Reading side-chain changes in a minibinder against a glucose-subfamily PTS IIA component

The starting design is an 89-residue helical minibinder that rests mainly by its second helix on the target, the IIA component of a glucose-subfamily phosphotransferase system from Anaerostipes. All structures are computed, and whether a change strengthens, weakens or preserves binding is likewise calculated, not measured.

Target sequence: MALFSKGKEVFGCPMDGEVRPLDETPDRAFADGLLGDGVVIFPSGDKVFAPSAAKVNFTFPTRHAVGLETKSGYEYLIHVGINTNQLKGEGFHIYVEPGDYVNKGQLLLEFDQKLLKEKNLSEATPIVFANVENDNIEVLKAGRVKANEDLMVVKK

Starting binder: MSEEEKEEFEKEKEKLKKLFKKAIEALAKKLKKEGNSEIRMLFVSLVDFLDVLDSMDDEDDLELLEIILDFTEENLEKIEKYIEEAEEQ

Co-folded model of the target and the binder:
Amino acid sequence: MALFSKGKEVFGCPMDGEVRPLDETPDRAFADGLLGDGVVIFPSGDKVFAPSAAKVNFTFPTRHAVGLETKSGYEYLIHVGINTNQLKGEGFHIYVEPGDYVNKGQLLLEFDQKLLKEKNLSEATPIVFANVENDNIEVLKAGRVKANEDLMVVKK
Amino acid sequence: MSEEEKEEFEKEKEKLKKLFKKAIEALAKKLKKEGNSEIRMLFVSLVDFLDVLDSMDDEDDLELLEIILDFTEENLEKIEKYIEEAEEQ
């Protein structure tokens, strides 16, 4: 009984792409783990899907990032691209609002990869857990991964 | 947008930039010692919004400025708390 009440929670990959260690993020705050542990994804697709059932805690007004919280209280951030806030929302379409509840695999946002490349902005997309200790995250896959495949296991 | 409205827009923008720069510095110190979800999310938000404030135009971005002002109001007590804590060290 206690094992199931403290069971592992599996998080899906939010996008098609190349999954790399977080320290390969071209942003020092993410790469150095200051904002939590996780992975960085170099996308091959233009869609972002929910890694878990979650409540949407916030979205940025520039639509490039979303903060999510599971029922068990795991809080995580998906931040599409680096310096992409400079687009002030151009090229991003977000389908969720703060307070929404989403299902695992639900489409959260889309982004214009051509626009990011044209503006010479990195598409690197860190996904980090803001309230989980590093030793409590197990990365299941690296390299080429498709959206919604099992990516990380997080435990208390 | 009237000349008075443009001047007020710039004043509000500069006040936010000054506040955010101080807050970002304070939160960065906290993150090196102790990080939690509140500190981490506030830091990311302020850094992103500071970049947006630096790139704003007056007429096209008024709605965006209002959103950032609302965010600031909602989080002002936390922001001021962290700035005070950093100044006391």

Along helix 2, binder Ser37 and Arg40 hydrogen-bond to the target, Met41, Phe43 and Val44 cover a hydrophobic patch, and Asp48 meets target His64 and His79. Helix 3 reaches target Pro61 and Lys88. Each variant changes the binder's parent sequence, meaning the best design so far.

Q: Binder Arg40 hydrogen-bonds to the backbone of target Leu34 and Ala130, and Met41 packs against target Phe58 and Leu77. Is the variant with p.Arg40Lys and p.Met41Val a better binder than the parent sequence?

A: No, it is predicted to be poorer. Lys40 keeps only the Ala130 hydrogen bond, and Val41 no longer reaches Leu77. Lysine probably cannot span the backbone as arginine's broad guanidinium group does, though the shorter valine may share the blame.

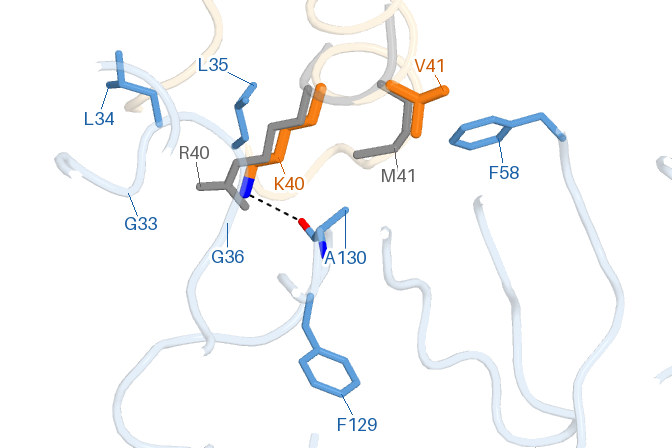
The changes p.Arg40Lys and p.Met41Val near target Leu34, Phe58 and Ala130, with old side chains gray, new ones orange and target residues blue. Each close-up shows one of several predicted models, with close polar atoms joined by dashes; the discussion ignores those that don't recur across predictions.

Q: Besides Arg40 on the target backbone, binder Asp57 grazes target Lys88, Asp61 forms a salt bridge with it, and Leu64 touches it and target Pro61. Do p.Arg40Lys, p.Asp57Leu, p.Asp61Ile and p.Leu64Ile affect binding?

A: They seem to: predicted binding weakens sharply. Lys40 again misses the Leu34 bond, Leu57 makes no lasting contact, and Ile64 leaves Pro61. Ile61 touches Lys88 but cannot pair with its charge, and binder Ser55 loses its bond there. Weakening both ends of the interface may explain the large drop.

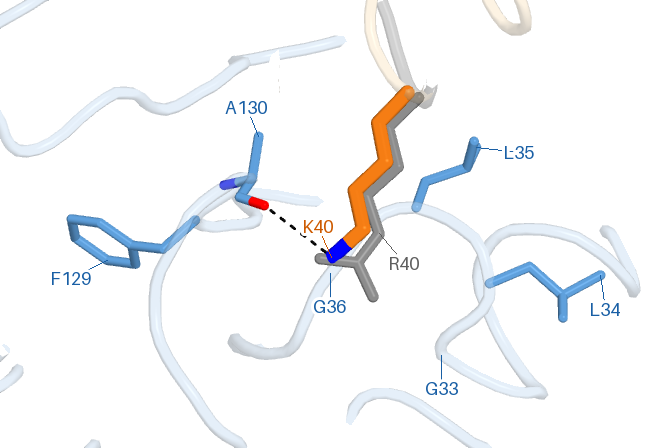
The change p.Arg40Lys beside target Leu34, Leu35 and Ala130.

Q: Binder Ser37 hydrogen-bonds to target Glu75, Arg40 holds the target backbone, Val44 sits on target Leu35, Phe60 and Leu77, and Ile67 touches target Pro61. True or false: p.Ser37Phe, p.Arg40Asp, p.Val44Ile and p.Ile67Val strengthen binding.

A: False; predicted binding is far weaker, and no reliable pose emerges. Neither phenylalanine nor aspartate can donate the side-chain hydrogen bonds of the residue it replaces, a plausible cause that cannot be separated from the other changes.

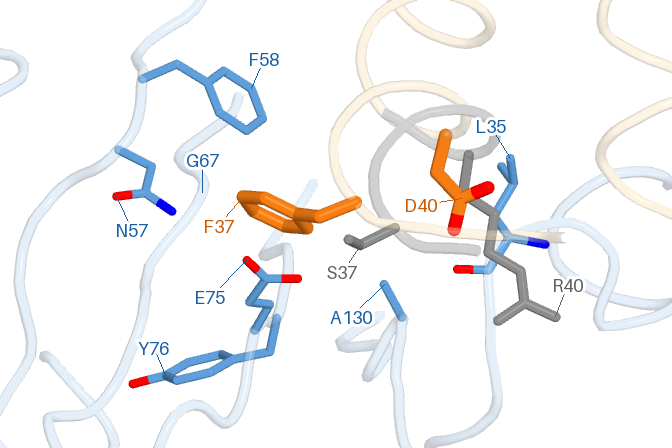
The changes p.Ser37Phe and p.Arg40Asp with target Leu35, Glu75 and Ala130.

Q: Binder Asp48 hydrogen-bonds to target His64 and His79, and Val52 rests against target Asn85. Do p.Asp48Arg and p.Val52Tyr make a better binder?

A: No, a much poorer one is predicted, with no dependable placement on the target. A compact carboxylate probably suits the histidines better than a long, positive arginine, and the tyrosine may add crowding.

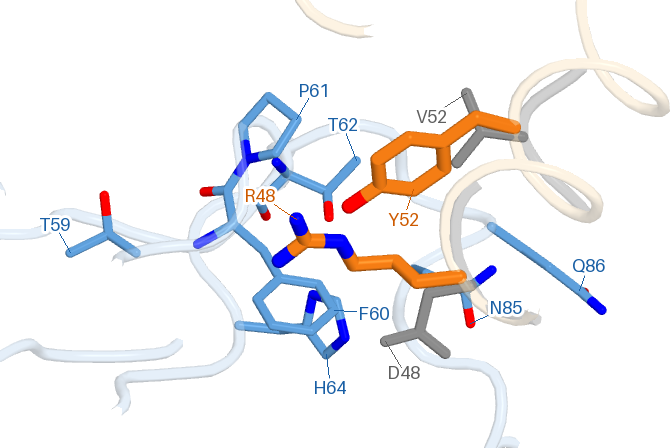
The changes p.Asp48Arg and p.Val52Tyr, laid onto the parent's pose, near target His64 and Asn85.

Q: Binder Asp51 only brushes target Asn83, Asn85 and Gln86, while Ser55 has a backbone hydrogen bond with target Lys88. Do p.Asp51Tyr and p.Ser55Glu affect binding?

A: They seem to: modelled binding weakens. Yet Tyr51 packs against Asn85 and hydrogen-bonds to Gln86, and Glu55 keeps the backbone bond. The contacts do not explain the decline.

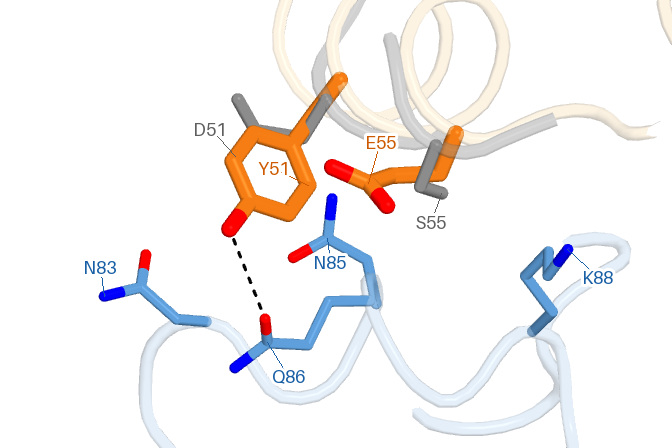
The changes p.Asp51Tyr and p.Ser55Glu near target Asn85, Gln86 and Lys88.

Q: Binder Arg40 lies along target Leu35, Gly36 and Ala130, and Asp51 skims the area around target Asn85. True or false: p.Arg40Asn and p.Asp51Asn strengthen binding.

A: False; expected binding falls steeply. Asn40 hardly reaches the target, Asn51 hydrogen-bonds to target Asp27, and the binder shifts, taking Met41 off target Leu77 and Asp48 off target Phe60. Asparagine looks too short to replace the arginine.

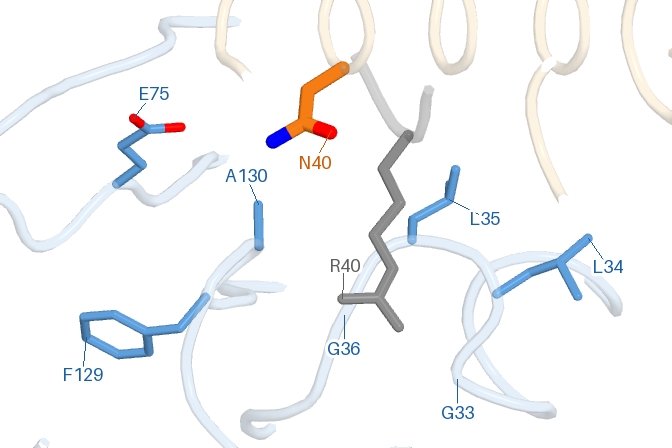
The change p.Arg40Asn with target Leu34, Glu75 and Ala130.

Q: Binder Met41 covers target Phe58 and Leu77, and Ser55 meets target Lys88 through a backbone bond. Is the variant with p.Met41Phe and p.Ser55His a better binder?

A: Yes, it is predicted to be better, and it becomes the parent sequence. Phe41 spreads over target Phe58, Glu75, Tyr76 and Ala130. His55 keeps the backbone bond and leans on target Gln86, while binder Asp51 gains hydrogen bonds to target Asn85 and Gln86. A flat ring may cover this strand surface more fully, but either change could be responsible.

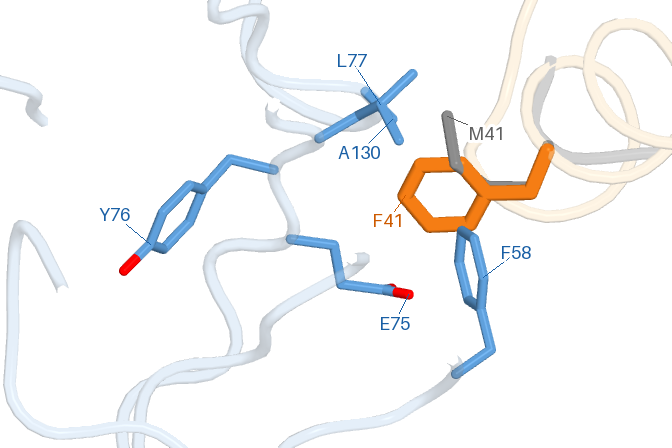
The change p.Met41Phe among target Phe58, Glu75, Tyr76 and Ala130.

Q: Binder Ser37 bonds to target Glu75, and Asp48 to target His64 and His79. Do p.Ser37Trp and p.Asp48Tyr affect binding?

A: They seem to: computed binding is far weaker, and the complex cannot be placed with confidence. Both changes put large rings where small polar groups make hydrogen bonds, so crowding and lost bonds are likely causes.

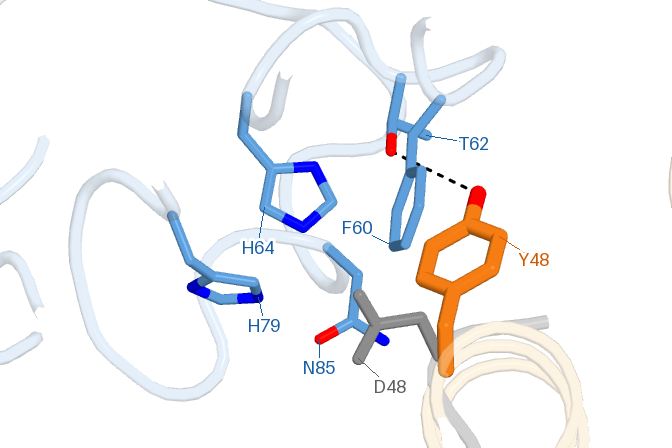
The change p.Asp48Tyr near target Phe60, His64 and His79.

Q: Binder Arg40 bonds to the target backbone, Asp51 to target Asn85 and Gln86, and Asp61 pairs with target Lys88, which Asp57 grazes. True or false: p.Arg40Tyr, p.Asp51Glu, p.Asp57Asn and p.Asp61Asn strengthen binding.

A: False; predicted binding gets weaker. In a shifted pose, Tyr40 bonds to the backbone of target Leu35, but binder Ser37 loses its bond to target Glu75. Glu51 approaches the like-charged target Asp27, and neither asparagine holds the target. Repulsion and the missing salt bridge probably both contribute.

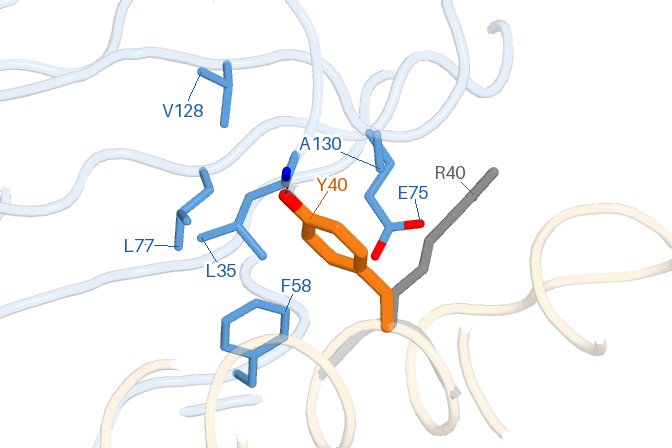
The change p.Arg40Tyr, with the old binder laid onto the new pose, near target Leu35, Phe58 and Leu77.

Q: Binder Ser45 scarcely touches target Phe60, and Phe49 packs against target Pro61. Do p.Ser45Thr and p.Phe49Tyr make a better binder?

A: Yes, the prediction is better, and both changes join the parent sequence. Thr45 now packs against Phe60, which binder Val44 relinquishes, and Tyr49 stays on Pro61. Threonine's extra methyl group may fill a small gap, although its effect is not isolated.

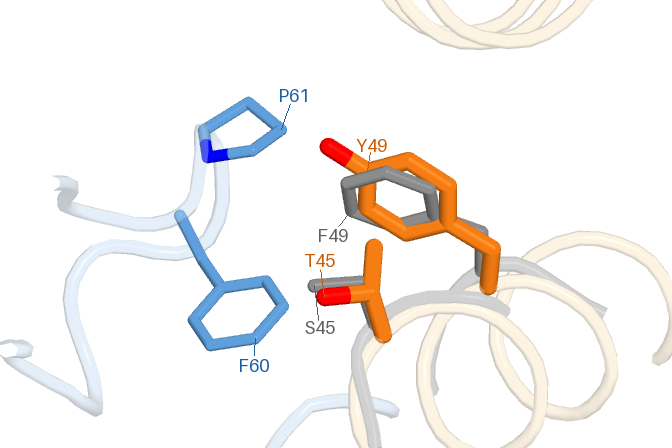
The changes p.Ser45Thr and p.Phe49Tyr beside target Phe60 and Pro61.

Q: Binder Asn36, in a loop, brushes target Ala130, and Phe41 covers target Phe58, Glu75 and Ala130. Do p.Asn36Asp and p.Phe41His affect binding?

A: They seem to: predicted binding weakens greatly. His41 retains only Phe58, and Asp36 lies near the acidic Glu75. The pose moves, breaking the bonds from binder Ser37 to Glu75 and from Arg40 to target Leu34. A smaller, polar ring and an added negative charge may both suit this surface poorly.

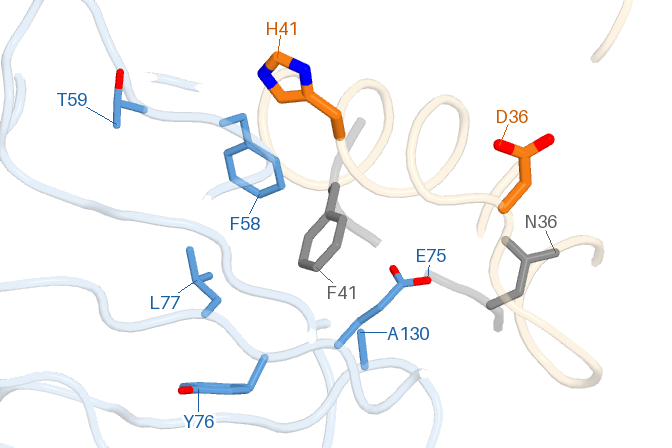
The changes p.Asn36Asp and p.Phe41His near target Phe58, Glu75 and Ala130.

Q: Binder Asp51 hydrogen-bonds to target Asn85 and Gln86, and Leu64 lies against target Pro61 and Lys88. True or false: p.Asp51Asn and p.Leu64Phe strengthen binding.

A: False; modelled binding gets weaker. Asn51 keeps Asn85 but loses Gln86, while Phe64 adds contact with target Thr62. The lost bond or the ring's bulk could be the cost.

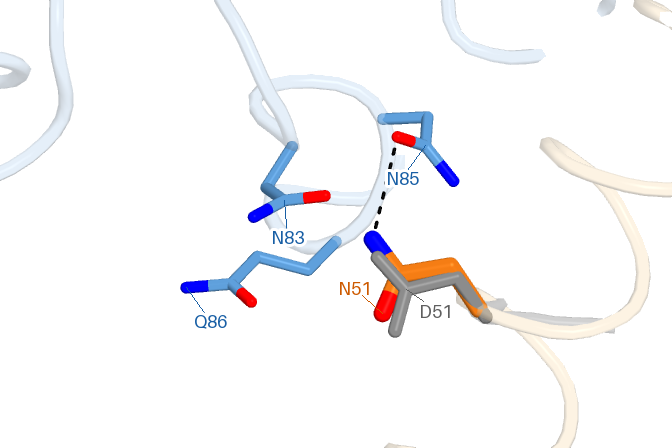
The change p.Asp51Asn with target Asn83, Asn85 and Gln86.

Q: Binder Arg40 holds the target backbone, Asp48 the target histidines, Tyr49 target Pro61, and His55 target Gln86 and Lys88. Is the variant with p.Arg40Val, p.Asp48Tyr, p.Tyr49Phe and p.His55Gln a better binder?

A: No, it is predicted to be far poorer and has no trustworthy pose. Phenylalanine at 49 is compatible with the starting pose, so suspicion falls more on removing Arg40 and Asp48 together.

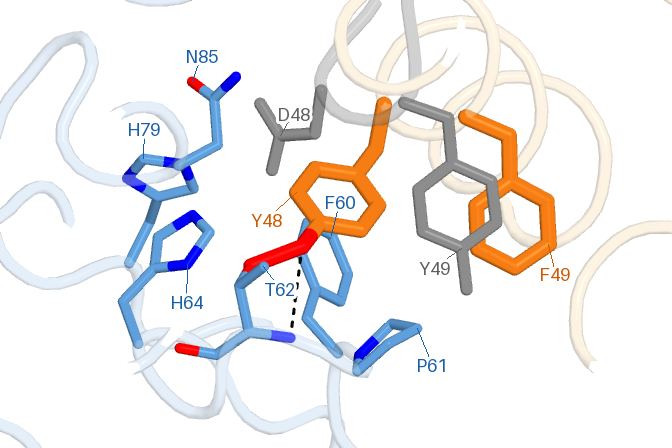
The changes p.Asp48Tyr and p.Tyr49Phe near target Pro61, His64 and His79.

Q: Binder Asp51 bonds to target Asn85 and Gln86, and Met56, in a loop, just reaches target Lys88. Do p.Asp51Asn and p.Met56Ile affect binding?

A: They seem to: expected binding drops sharply. Asn51 bonds to target Asp27 instead, Ile56 has no stable contact, and binder Arg40 slips off target Gly36. The branched isoleucine might disturb the loop, but the contacts leave the size of the drop unexplained.

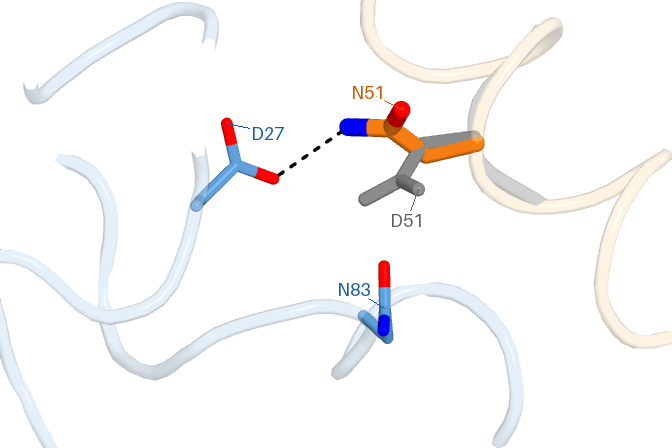
The change p.Asp51Asn, with the old binder laid onto the new pose, near target Asp27 and Asn83.

Q: Binder Lys15, in helix 1, makes no lasting target contact, and Val52 touches target Asn85. True or false: p.Lys15Glu and p.Val52Leu strengthen binding.

A: False; predicted binding is essentially unchanged, and the parent sequence stays. Glu15 remains out of contact, and Leu52 moves to target Thr62, apparently trading one packing partner for another.

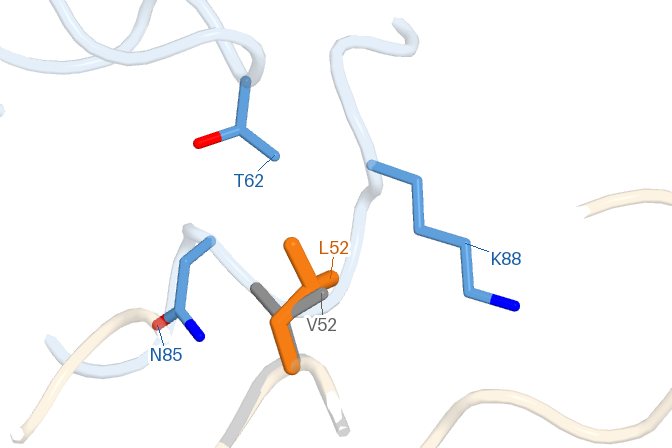
The change p.Val52Leu among target Thr62, Asn85 and Lys88.

Q: Binder Lys32 has no steady partner on the target, and Ser37 hydrogen-bonds to target Glu75. Do p.Lys32Asn and p.Ser37Thr make a better binder?

A: No, a poorer one is predicted. Asn32 skims target Gly33 and Leu34, and Thr37 packs against Glu75 and target Ala130 without the hydrogen bond. Its methyl group may misalign the hydroxyl, and modest packing gains elsewhere do not appear to compensate.

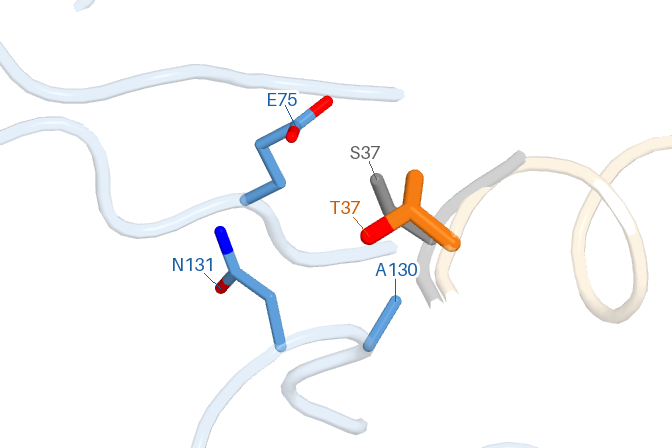
The change p.Ser37Thr beside target Glu75 and Ala130.

Q: Binder Leu31 touches target Leu34, Phe43 touches target Leu35, Asp51 bonds to target Asn85 and Gln86, and Val52 rests on Asn85. Do p.Leu31Ile, p.Phe43His, p.Asp51Asn and p.Val52Leu affect binding?

A: They seem to: predicted binding improves, and all are carried forward. Ile31 stays on Leu34, joined by binder Lys32 and by His43, which also keeps Leu35. Asn51 bonds to Asn85 and touches target Asn83, Leu52 reaches target Thr62 and Lys88, and binder His55 now bonds to Gln86. Wider coverage at both ends may explain the gain. Since Asn51 also occurs in weaker variants and Leu52 in a neutral one, their value may depend on their neighbors.

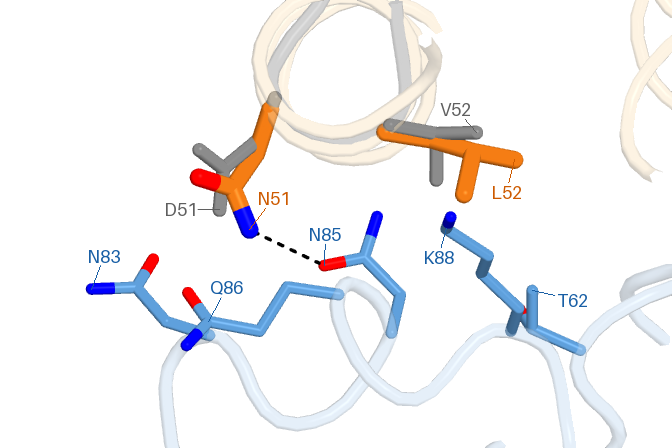
The changes p.Asp51Asn and p.Val52Leu near target Thr62, Asn83, Asn85 and Lys88.

This variant is the overall best, predicted to bind far better than the starting design through a confidently modelled interface. It carries p.Leu31Ile, p.Met41Phe, p.Phe43His, p.Ser45Thr, p.Phe49Tyr, p.Asp51Asn, p.Val52Leu and p.Ser55His.

Final binder: MSEEEKEEFEKEKEKLKKLFKKAIEALAKKIKKEGNSEIRFLHVTLVDYLNLLDHMDDEDDLELLEIILDFTEENLEKIEKYIEEAEEQ

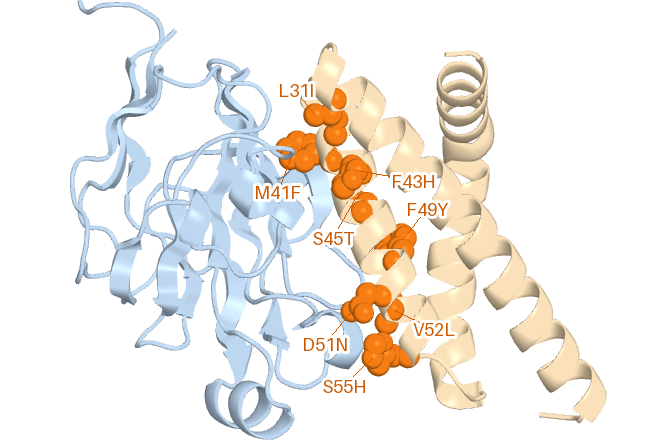
The whole final complex, with the target pale blue, the binder pale orange and side chains that differ from the start as orange spheres.

The predictions favor keeping the binder's polar anchors: a small Ser37 for target Glu75, a long Arg40 for the target backbone at Leu34 and Ala130, a compact Asp48 for target His64 and His79, and an acidic Asp61 for target Lys88. Every variant replacing one of them fares worse, though always alongside other changes.

Around those anchors, the predictions favor a nonpolar ring at binder position 41 over target Phe58, valine at 44 on target Leu35 and Leu77, threonine at 45 against target Phe60, and an aromatic residue at 49 on target Pro61. Histidines at 43 and 55, with Asn51 and Leu52, suit the edges in combination. They disfavor bulky residues at 37 or 48, small or polar replacements at 41, and negative charges brought close to target Asp27 or Glu75.